# Changing a nanobody against an Actinotalea fermentans thioredoxin family protein

Target, a thioredoxin family protein (possibly a single domain of it): MGSDGRVVLYVRAGCHLCATGREVVAGVTEELGVPFNEVDIDVSPSTRSLFGELVPAVTVDGVLVDHWRIDPMRLRRALAGSA

Starting nanobody (VHH): QVQLVETGGGLVQPGGSLRLSCTASGFTIENSLLTWYRQAPGKQRELVAVIGRGGGRKNYTDSVRGRFTISRDNTKNMVYLQMNSLKPEDTAVYYCNVVENGSWGQGTQVTVSS

Structure prediction before any mutation:
């Protein structure tokens, strides 16, 4: 991932909140003109282990910003801000 | 005012152990998701361990699973990271963090070298 992939959304199959989380992250990142990457946590043991109880989870530059019911203002702040 | 203070770092030989502590003030940690991160010089900060609210489930990145244990003491308002079987690649500044308010402490240095 290059610098354009600062935002990562972690999801898994069967996750009730993940579709809503994806909509929030996609909306905020589109508004701000930045890309995001989506990662299925079950493709590697480390992401499964770390994020298994937290999906959907969003990180910016590797720092967890929000999880479950992702607040668009919190994500917007993390991206607009002081990085 | 929310403050986090990390202590317990130091210089240790490979295979050694350290216990890191994080003291929280200005809020009660019982209902907070607590995390430990680490950052080596010139690298991005990486999430190492997570413990759920109220003494909930513990999760770890693969490189430390089986060697590190996160725990919390809600009565003392503290979170801990027990680090066993330390390796040179564990060398970093370690930070605790509270996800809900994004607070950071100053960190505590862990150096593993022979």
């Amino acid at each position: 991932m290059g610098s354009d992939g600062r935002v990562v959304l972690y999801v898994r199959a069967g996750c009730h909140l993940c579709a809503t989380g994806r909509e929030v992250v996609a909306g905020v990142t589109e508004e701000l003109g930045v890309p995001f990457n989506e990662v299925d946590i079950d493709v590697s043991p480390s992401t499964r282990s770390l994020f298994g109880e937290l999906v959907p989870a969003v990180t910016v530059d590797g720092v967890l910003v929000d999880h479950w019911r992702i607040d668009p203002m919190r994500l917007r702040r993390a991206l607009a801000g002081s990085a | 005012q929310v403050q986090l203070v990390e202590t317990g770092g130091g210089l240790v030989q490979p295979g050694g152990s350290l216990r890191l502590s994080c003291t929280a003030s200005g809020f009660t940690i019982e209902n907070s998701l607590l995390t430990w991160y680490r950052q080596a010089p010139g690298k991005q900060r990486e999430l190492v361990a997570v413990i759920g609210r109220g003494g909930g489930r513990k999760n770890y990145t693969d490189s430390v699973r089986g060697r590190f244990t996160i725990s919390r003491d809600n009565t003392k308002n503290m979170v801990y990271l027990q680090m066993n079987s330390l390796k040179p690649e564990d060398t970093a500044v370690y930070y605790c963090n509270v996800v809900e308010n994004g607070s950071w402490g100053q960190g505590t240095q862990v150096t593993v070298s022979s």

The site on the target includes helical residues P45, S46, S49, L50, F51 and R74, a strand from V63 to H67, and loop residues such as E53, L54 and W68. Numbering runs sequentially along each chain, not by an antibody scheme. All structures and outcomes here come from computation, and none has been measured. Each mutant is compared with the parent, the best design up to that point.

## L33->F

Binder L33 lies in CDR1. Its contacts are unknown, since the starting design has no reliable pose on the target. The change to phenylalanine is computed to be unfavorable. The mutant also lacks a dependable pose, so contacts cannot explain the loss, and the starting design remains the parent.

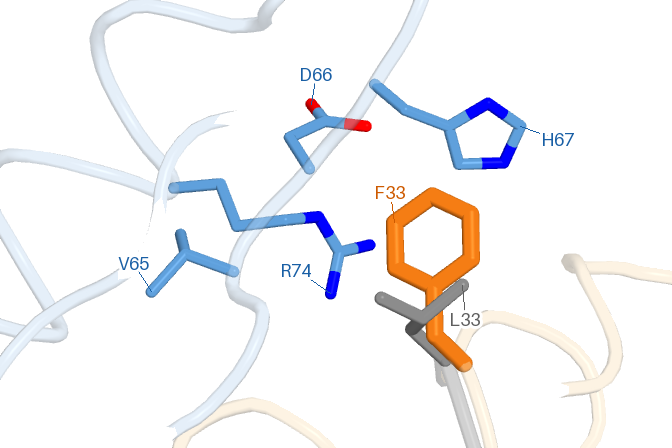
L33->F near target V65, D66, H67 and R74, with the old side chain gray, the new one orange and target residues blue. Each close-up shows one of several predicted models, with close polar atoms joined by dashes; the text goes by what most predictions agree on, which may be fewer bonds.

## R53->E

Binder R53, in CDR2, likewise has no contacts that can be assigned. Reversing its charge is predicted to strengthen binding, and this mutant becomes the parent. A credible pose emerges, with binder E53 hydrogen bonded to target H67. A carboxylate can accept a hydrogen bond from histidine, which probably makes it a better partner than the long, positive arginine.

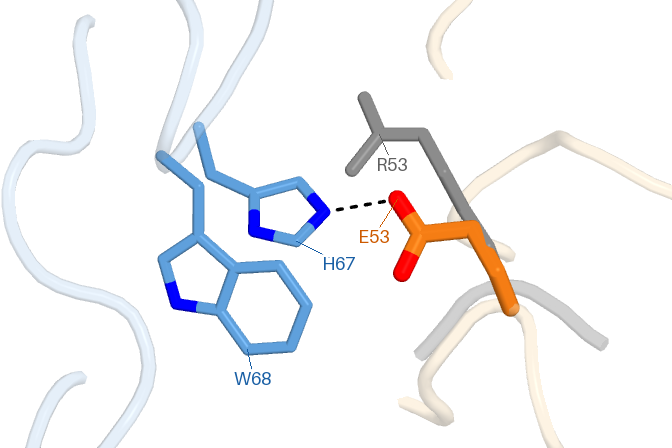
R53->E with target H67 and W68.

## L33->F with E53 present

In the new parent, binder L33 rests against target L64 and H67. Phenylalanine here is predicted to be highly damaging and is not kept. The pose becomes uncertain, suggesting that this arrangement of the interface does not readily accommodate the larger ring.

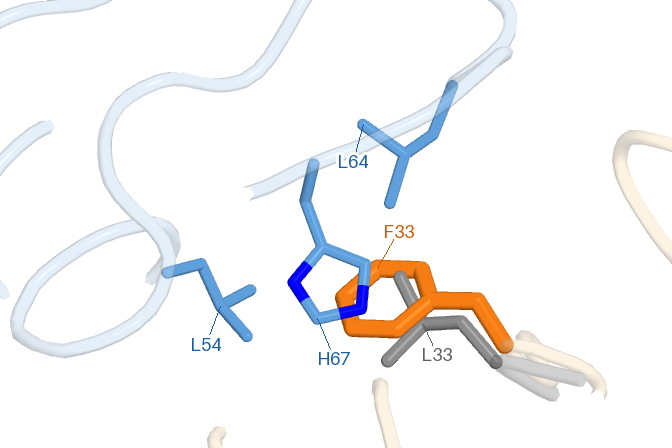
L33->F with target L54, L64 and H67.

## V99->T

Binder V99, in CDR3, packs against L64 and V65 on the target strand. The threonine mutant underperforms in silico and is set aside. It docks differently, with T99 only grazing target L50 and G62. Threonine is about the size of valine, so the likely cost is placing a hydroxyl against a nonpolar patch.

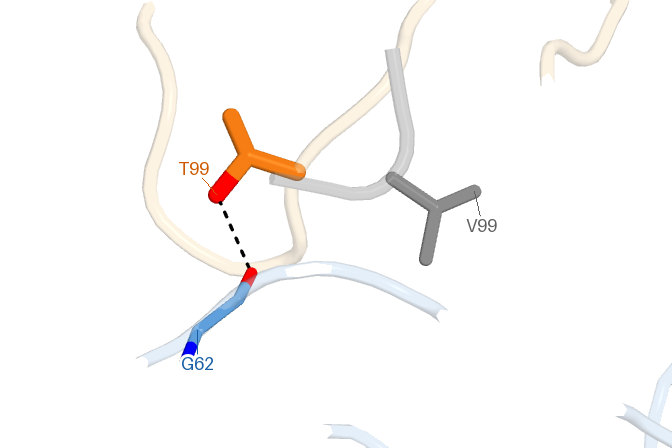
V99->T with target G62.

## V99->H

Histidine now replaces the same valine, which contacts target L64 and V65. The change is predicted to be harmful, so V99 stays. No trustworthy pose is found, but the result fits the idea that this patch prefers a nonpolar side chain.

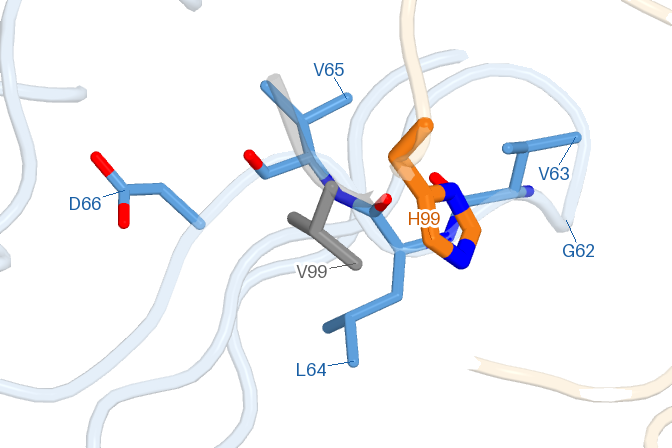
V99->H beside the target stretch from G62 to D66.

## E53->P

Binder E53 holds the hydrogen bond to target H67. Proline is predicted to weaken binding sharply, and the parent is unchanged. The mutant has no well-defined pose. Proline cannot make the side-chain hydrogen bond, and its ring restricts the backbone, so either effect could unsettle CDR2.

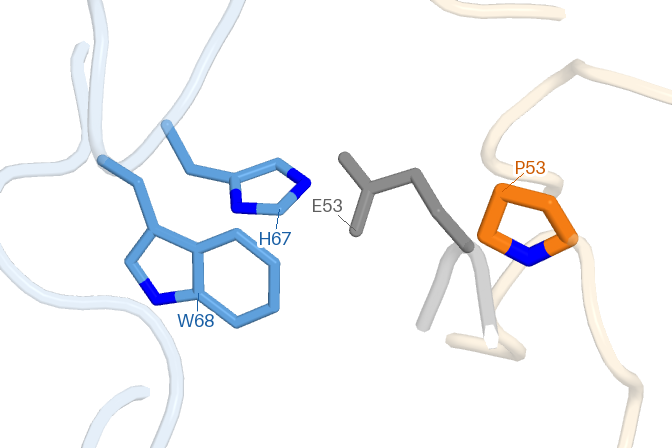
E53->P with target H67 and W68.

## L33->F and R57->S

Binder L33 touches target L64 and H67. Binder R57, in CDR2, lies against target E53 and W68 and forms a salt bridge with that glutamate. Together the changes are computed to be strongly favorable, and both pass into the parent.

F33 now spans target L64, V65, D66 and H67, while S57 only brushes target E53 and L54. Other contacts shift too. Binder V50 gains target L64, and binder V99 trades L64 for target R74. Binder N59 moves onto target L54, giving up its packing and backbone hydrogen bond with target L50.

Since L33->F alone did badly in the same background, its value appears to depend on position 57. Removing the long arginine may let the nanobody settle where the ring can lie along the strand, at the price of a salt bridge.

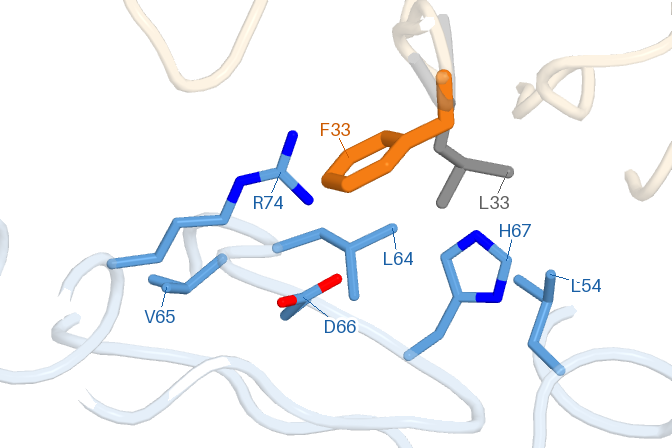
L33->F with target L54, L64, V65, D66, H67 and R74.

## N59->R

Binder N59, in CDR2, sits against target L54. Arginine is predicted to be very harmful and is dropped. With no reliable pose the cause is uncertain, though a long, charged side chain may fit poorly against this leucine.

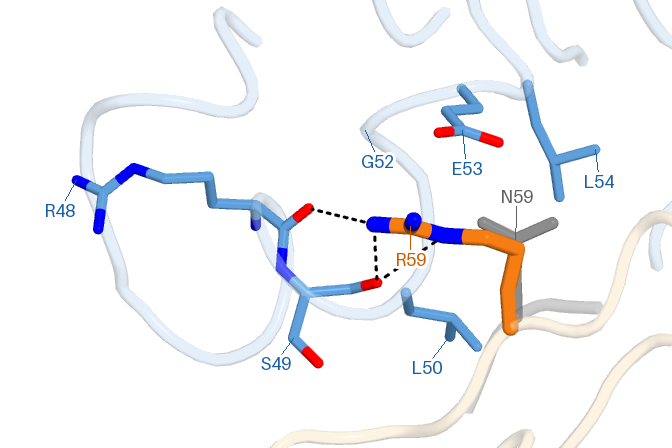
N59->R with target S49, L50, E53 and L54.

## F33->T

Binder F33 covers the target strand from L64 to H67. Threonine is computed to be unfavorable, so the ring stays. T33 packs against target H67 and hydrogen bonds to it, but reaches none of the other three residues. Binder N59 and V99 slip back to target L50 and L64, leaving L54 and R74. The new hydrogen bond apparently cannot repay the lost packing.

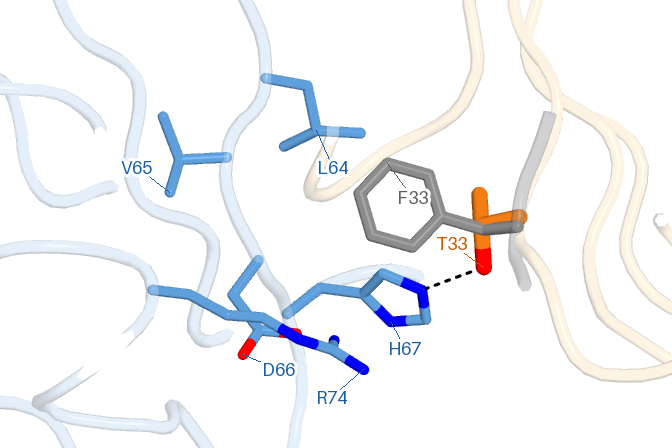
F33->T with target L64 to H67 and R74.

## F33->H

Histidine puts a smaller, polar ring in place of the phenyl group that lies along target L64 to H67. This mutant underperforms badly in silico and is not carried forward. Its pose is unresolved. An aromatic ring alone seems insufficient, and size and nonpolar character probably matter as well.

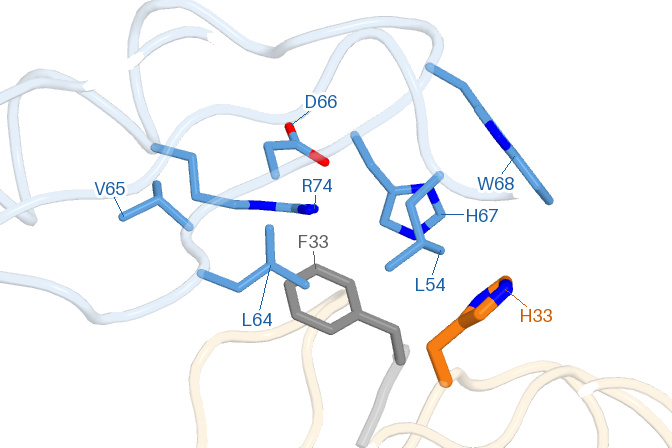
F33->H with target L54, L64 to W68, and R74.

## F33->V

Valine offers a short, branched, nonpolar substitute for F33 and its contacts with target L64 to H67. The change is predicted to weaken binding greatly, and F33 is retained. V33 hardly reaches target L64 and H67, while binder V50 loses L64 and binder V99 loses target R74. Valine is probably too short, although the contacts do not explain why it fares worse than threonine with any certainty.

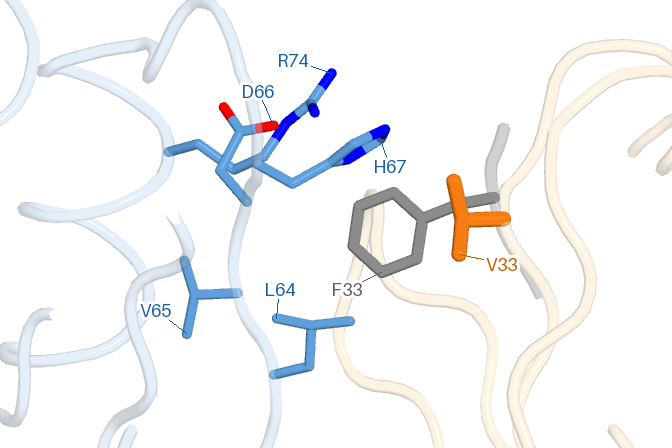
F33->V with target L64 to H67 and R74.

## F33->Y and V50->I

Binder F33 lies along target L64 to H67, and binder V50, in CDR2, touches target L54 and L64. The pair of changes is predicted to be severely damaging, and neither is kept.

Y33 sits on target H67 and W68, and I50 on target L50 and L54, so both have left L64. Binder N59 shifts from target L54 to L50, binder V99 returns from target R74 to L64, and binder E100 packs against R74. The added bulk may push the interface out of register, but the loss cannot be assigned to either change alone.

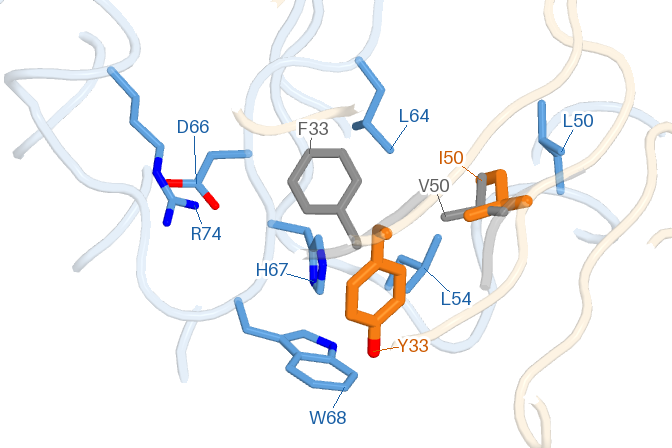
F33->Y and V50->I with target L50, L54, L64, D66, H67, W68 and R74.

## G52->S

Binder G52, in CDR2, makes no consistent contact with the target. Serine is predicted to be advantageous, and this mutant becomes the parent. S52 packs against target W68, and binder S57 gains a hydrogen bond to target E53. The small side chain probably fills space beside the tryptophan, and replacing a flexible glycine may also steady the loop.

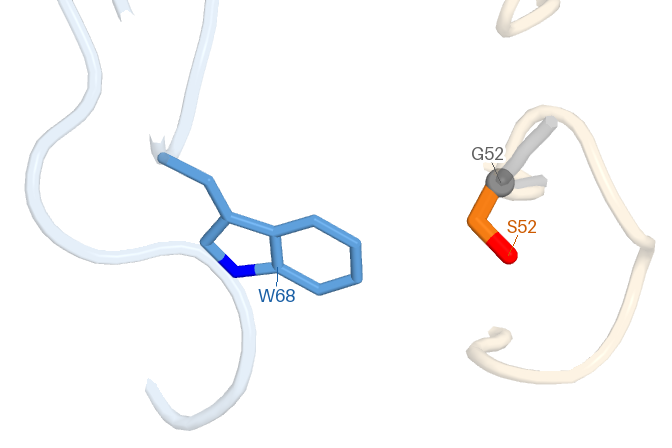
G52->S with target W68.

## F33->M

In this parent, binder F33 still contacts target L64 through H67. Methionine is computed to be very unfavorable and is rejected. M33 touches only H67. Binder E53 loses its hydrogen bond to that histidine, and binder V99 loses target R74. A flexible chain seems unable to replace the broad, flat ring, even though it is large and nonpolar.

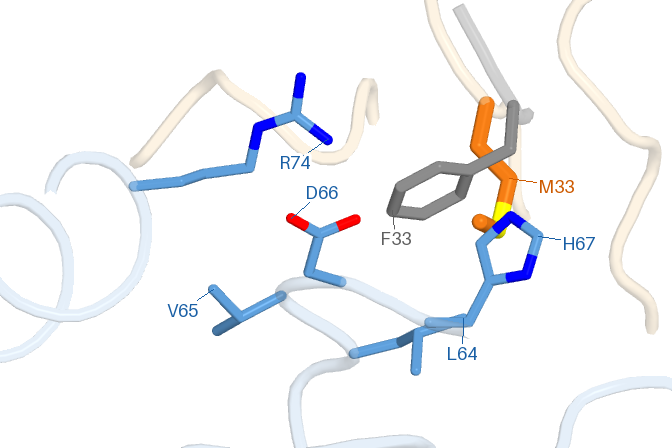
F33->M with target L64 to H67 and R74.

## S57->R

Binder S57 hydrogen bonds to target E53 and rests against target W68. Restoring the original arginine is predicted to weaken binding substantially, so serine stays. The mutant has no dependable pose, as with the earlier designs that combine F33 and R57. Arginine could make a salt bridge when position 33 was leucine, but it appears incompatible with the arrangement that F33 needs.

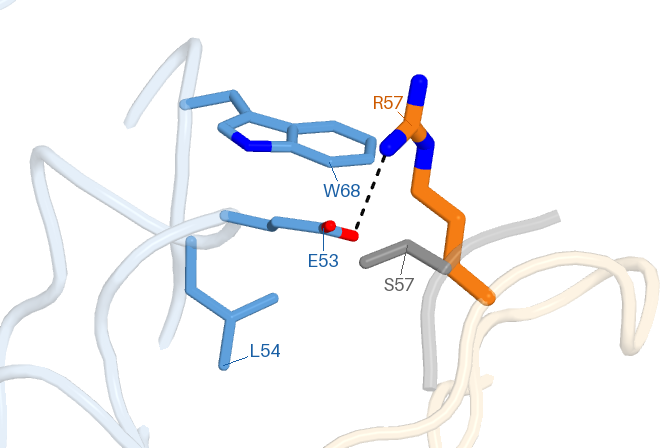
S57->R with target E53, L54 and W68.

## G102->N

Binder G102, in CDR3, only skims A83 at the target's C terminus. Asparagine is predicted to be tolerated, with essentially no gain or loss, and the parent keeps glycine. N102 makes no lasting target contact, which suggests that this position lies at the margin of the interface.

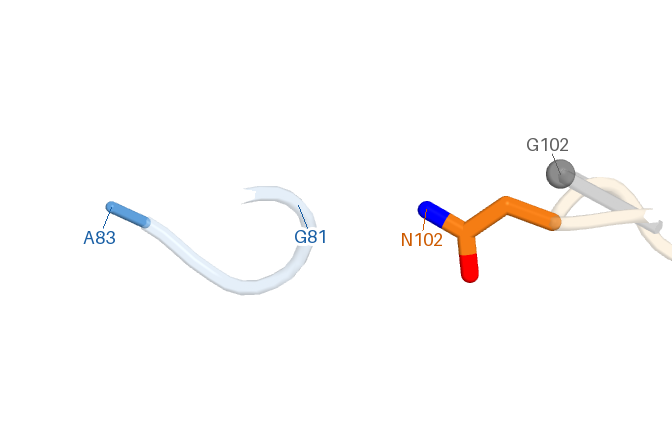
G102->N with target G81 and A83.

## F33->L

This change replaces the ring spanning target L64 to H67 with the original leucine, leaving binder S52 and S57 in place. The mutant underperforms by a wide margin in silico and is not kept. L33 contacts target L64 and H67 but misses V65 and D66. Binder N59 loses target L54, and binder V99 moves from target R74 to L64. This reversal isolates the contribution of F33 in this background, which probably comes from its wider coverage of the strand.

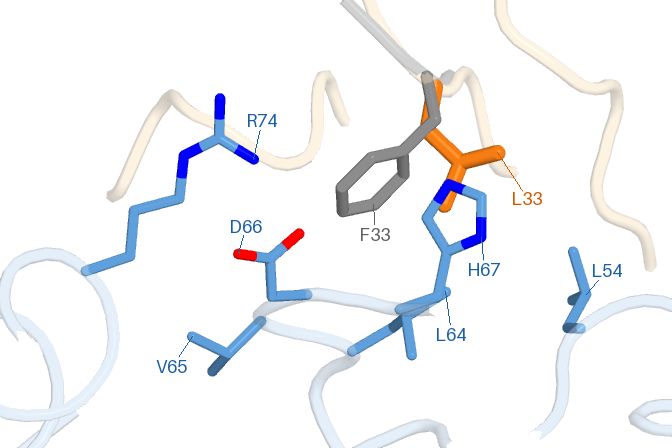
F33->L with target L54, L64 to H67, and R74.

## The best design and what the target wants

The best design carries L33->F, G52->S, R53->E and R57->S. It far outperforms the starting nanobody in silico, and its interface is predicted with confidence.

Its sequence: QVQLVETGGGLVQPGGSLRLSCTASGFTIENSFLTWYRQAPGKQRELVAVISEGGGSKNYTDSVRGRFTISRDNTKNMVYLQMNSLKPEDTAVYYCNVVENGSWGQGTQVTVSS

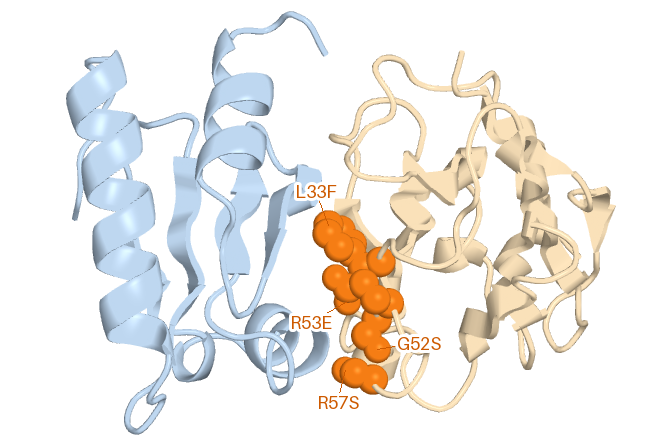
The whole final complex, with the target pale blue, the binder pale orange and side chains that differ from the start as orange spheres.

The predictions favor broad nonpolar packing along the target strand. Binder F33 is central, covering target L64 to H67, and it is preferred only once position 57 is serine. Binder V50 adds packing on target L54 and L64, and binder V99 on target V65 and R74.

In CDR2, the predictions favor small or polar side chains. Binder E53 hydrogen bonds to target H67, binder S52 and S57 fit against target W68, and S57 also hydrogen bonds to target E53. Binder N59 lies on target L50 and L54.

Several modelled contacts involve positions that were never varied, so their importance is untested. Binder Y37 and W104 pack on target V63, with Y37 also hydrogen bonding to the backbone of target L64, and binder L47 meets target L50 and F51. Binder Y60, T61, D62 and R65 line the target helix from P45 to L50, mostly through hydrogen bonds. Binder E100 forms a salt bridge with target R74.

On the binder, the predictions argue against arginine at 53 or 59, arginine at 57 alongside F33, proline at 53, and threonine or histidine at 99. They also disfavor smaller, more polar or more flexible replacements for F33, and the combination of Y33 with I50. Positions 33 and 57 are best judged together, because the same phenylalanine is predicted to be harmful in one setting and helpful in the other.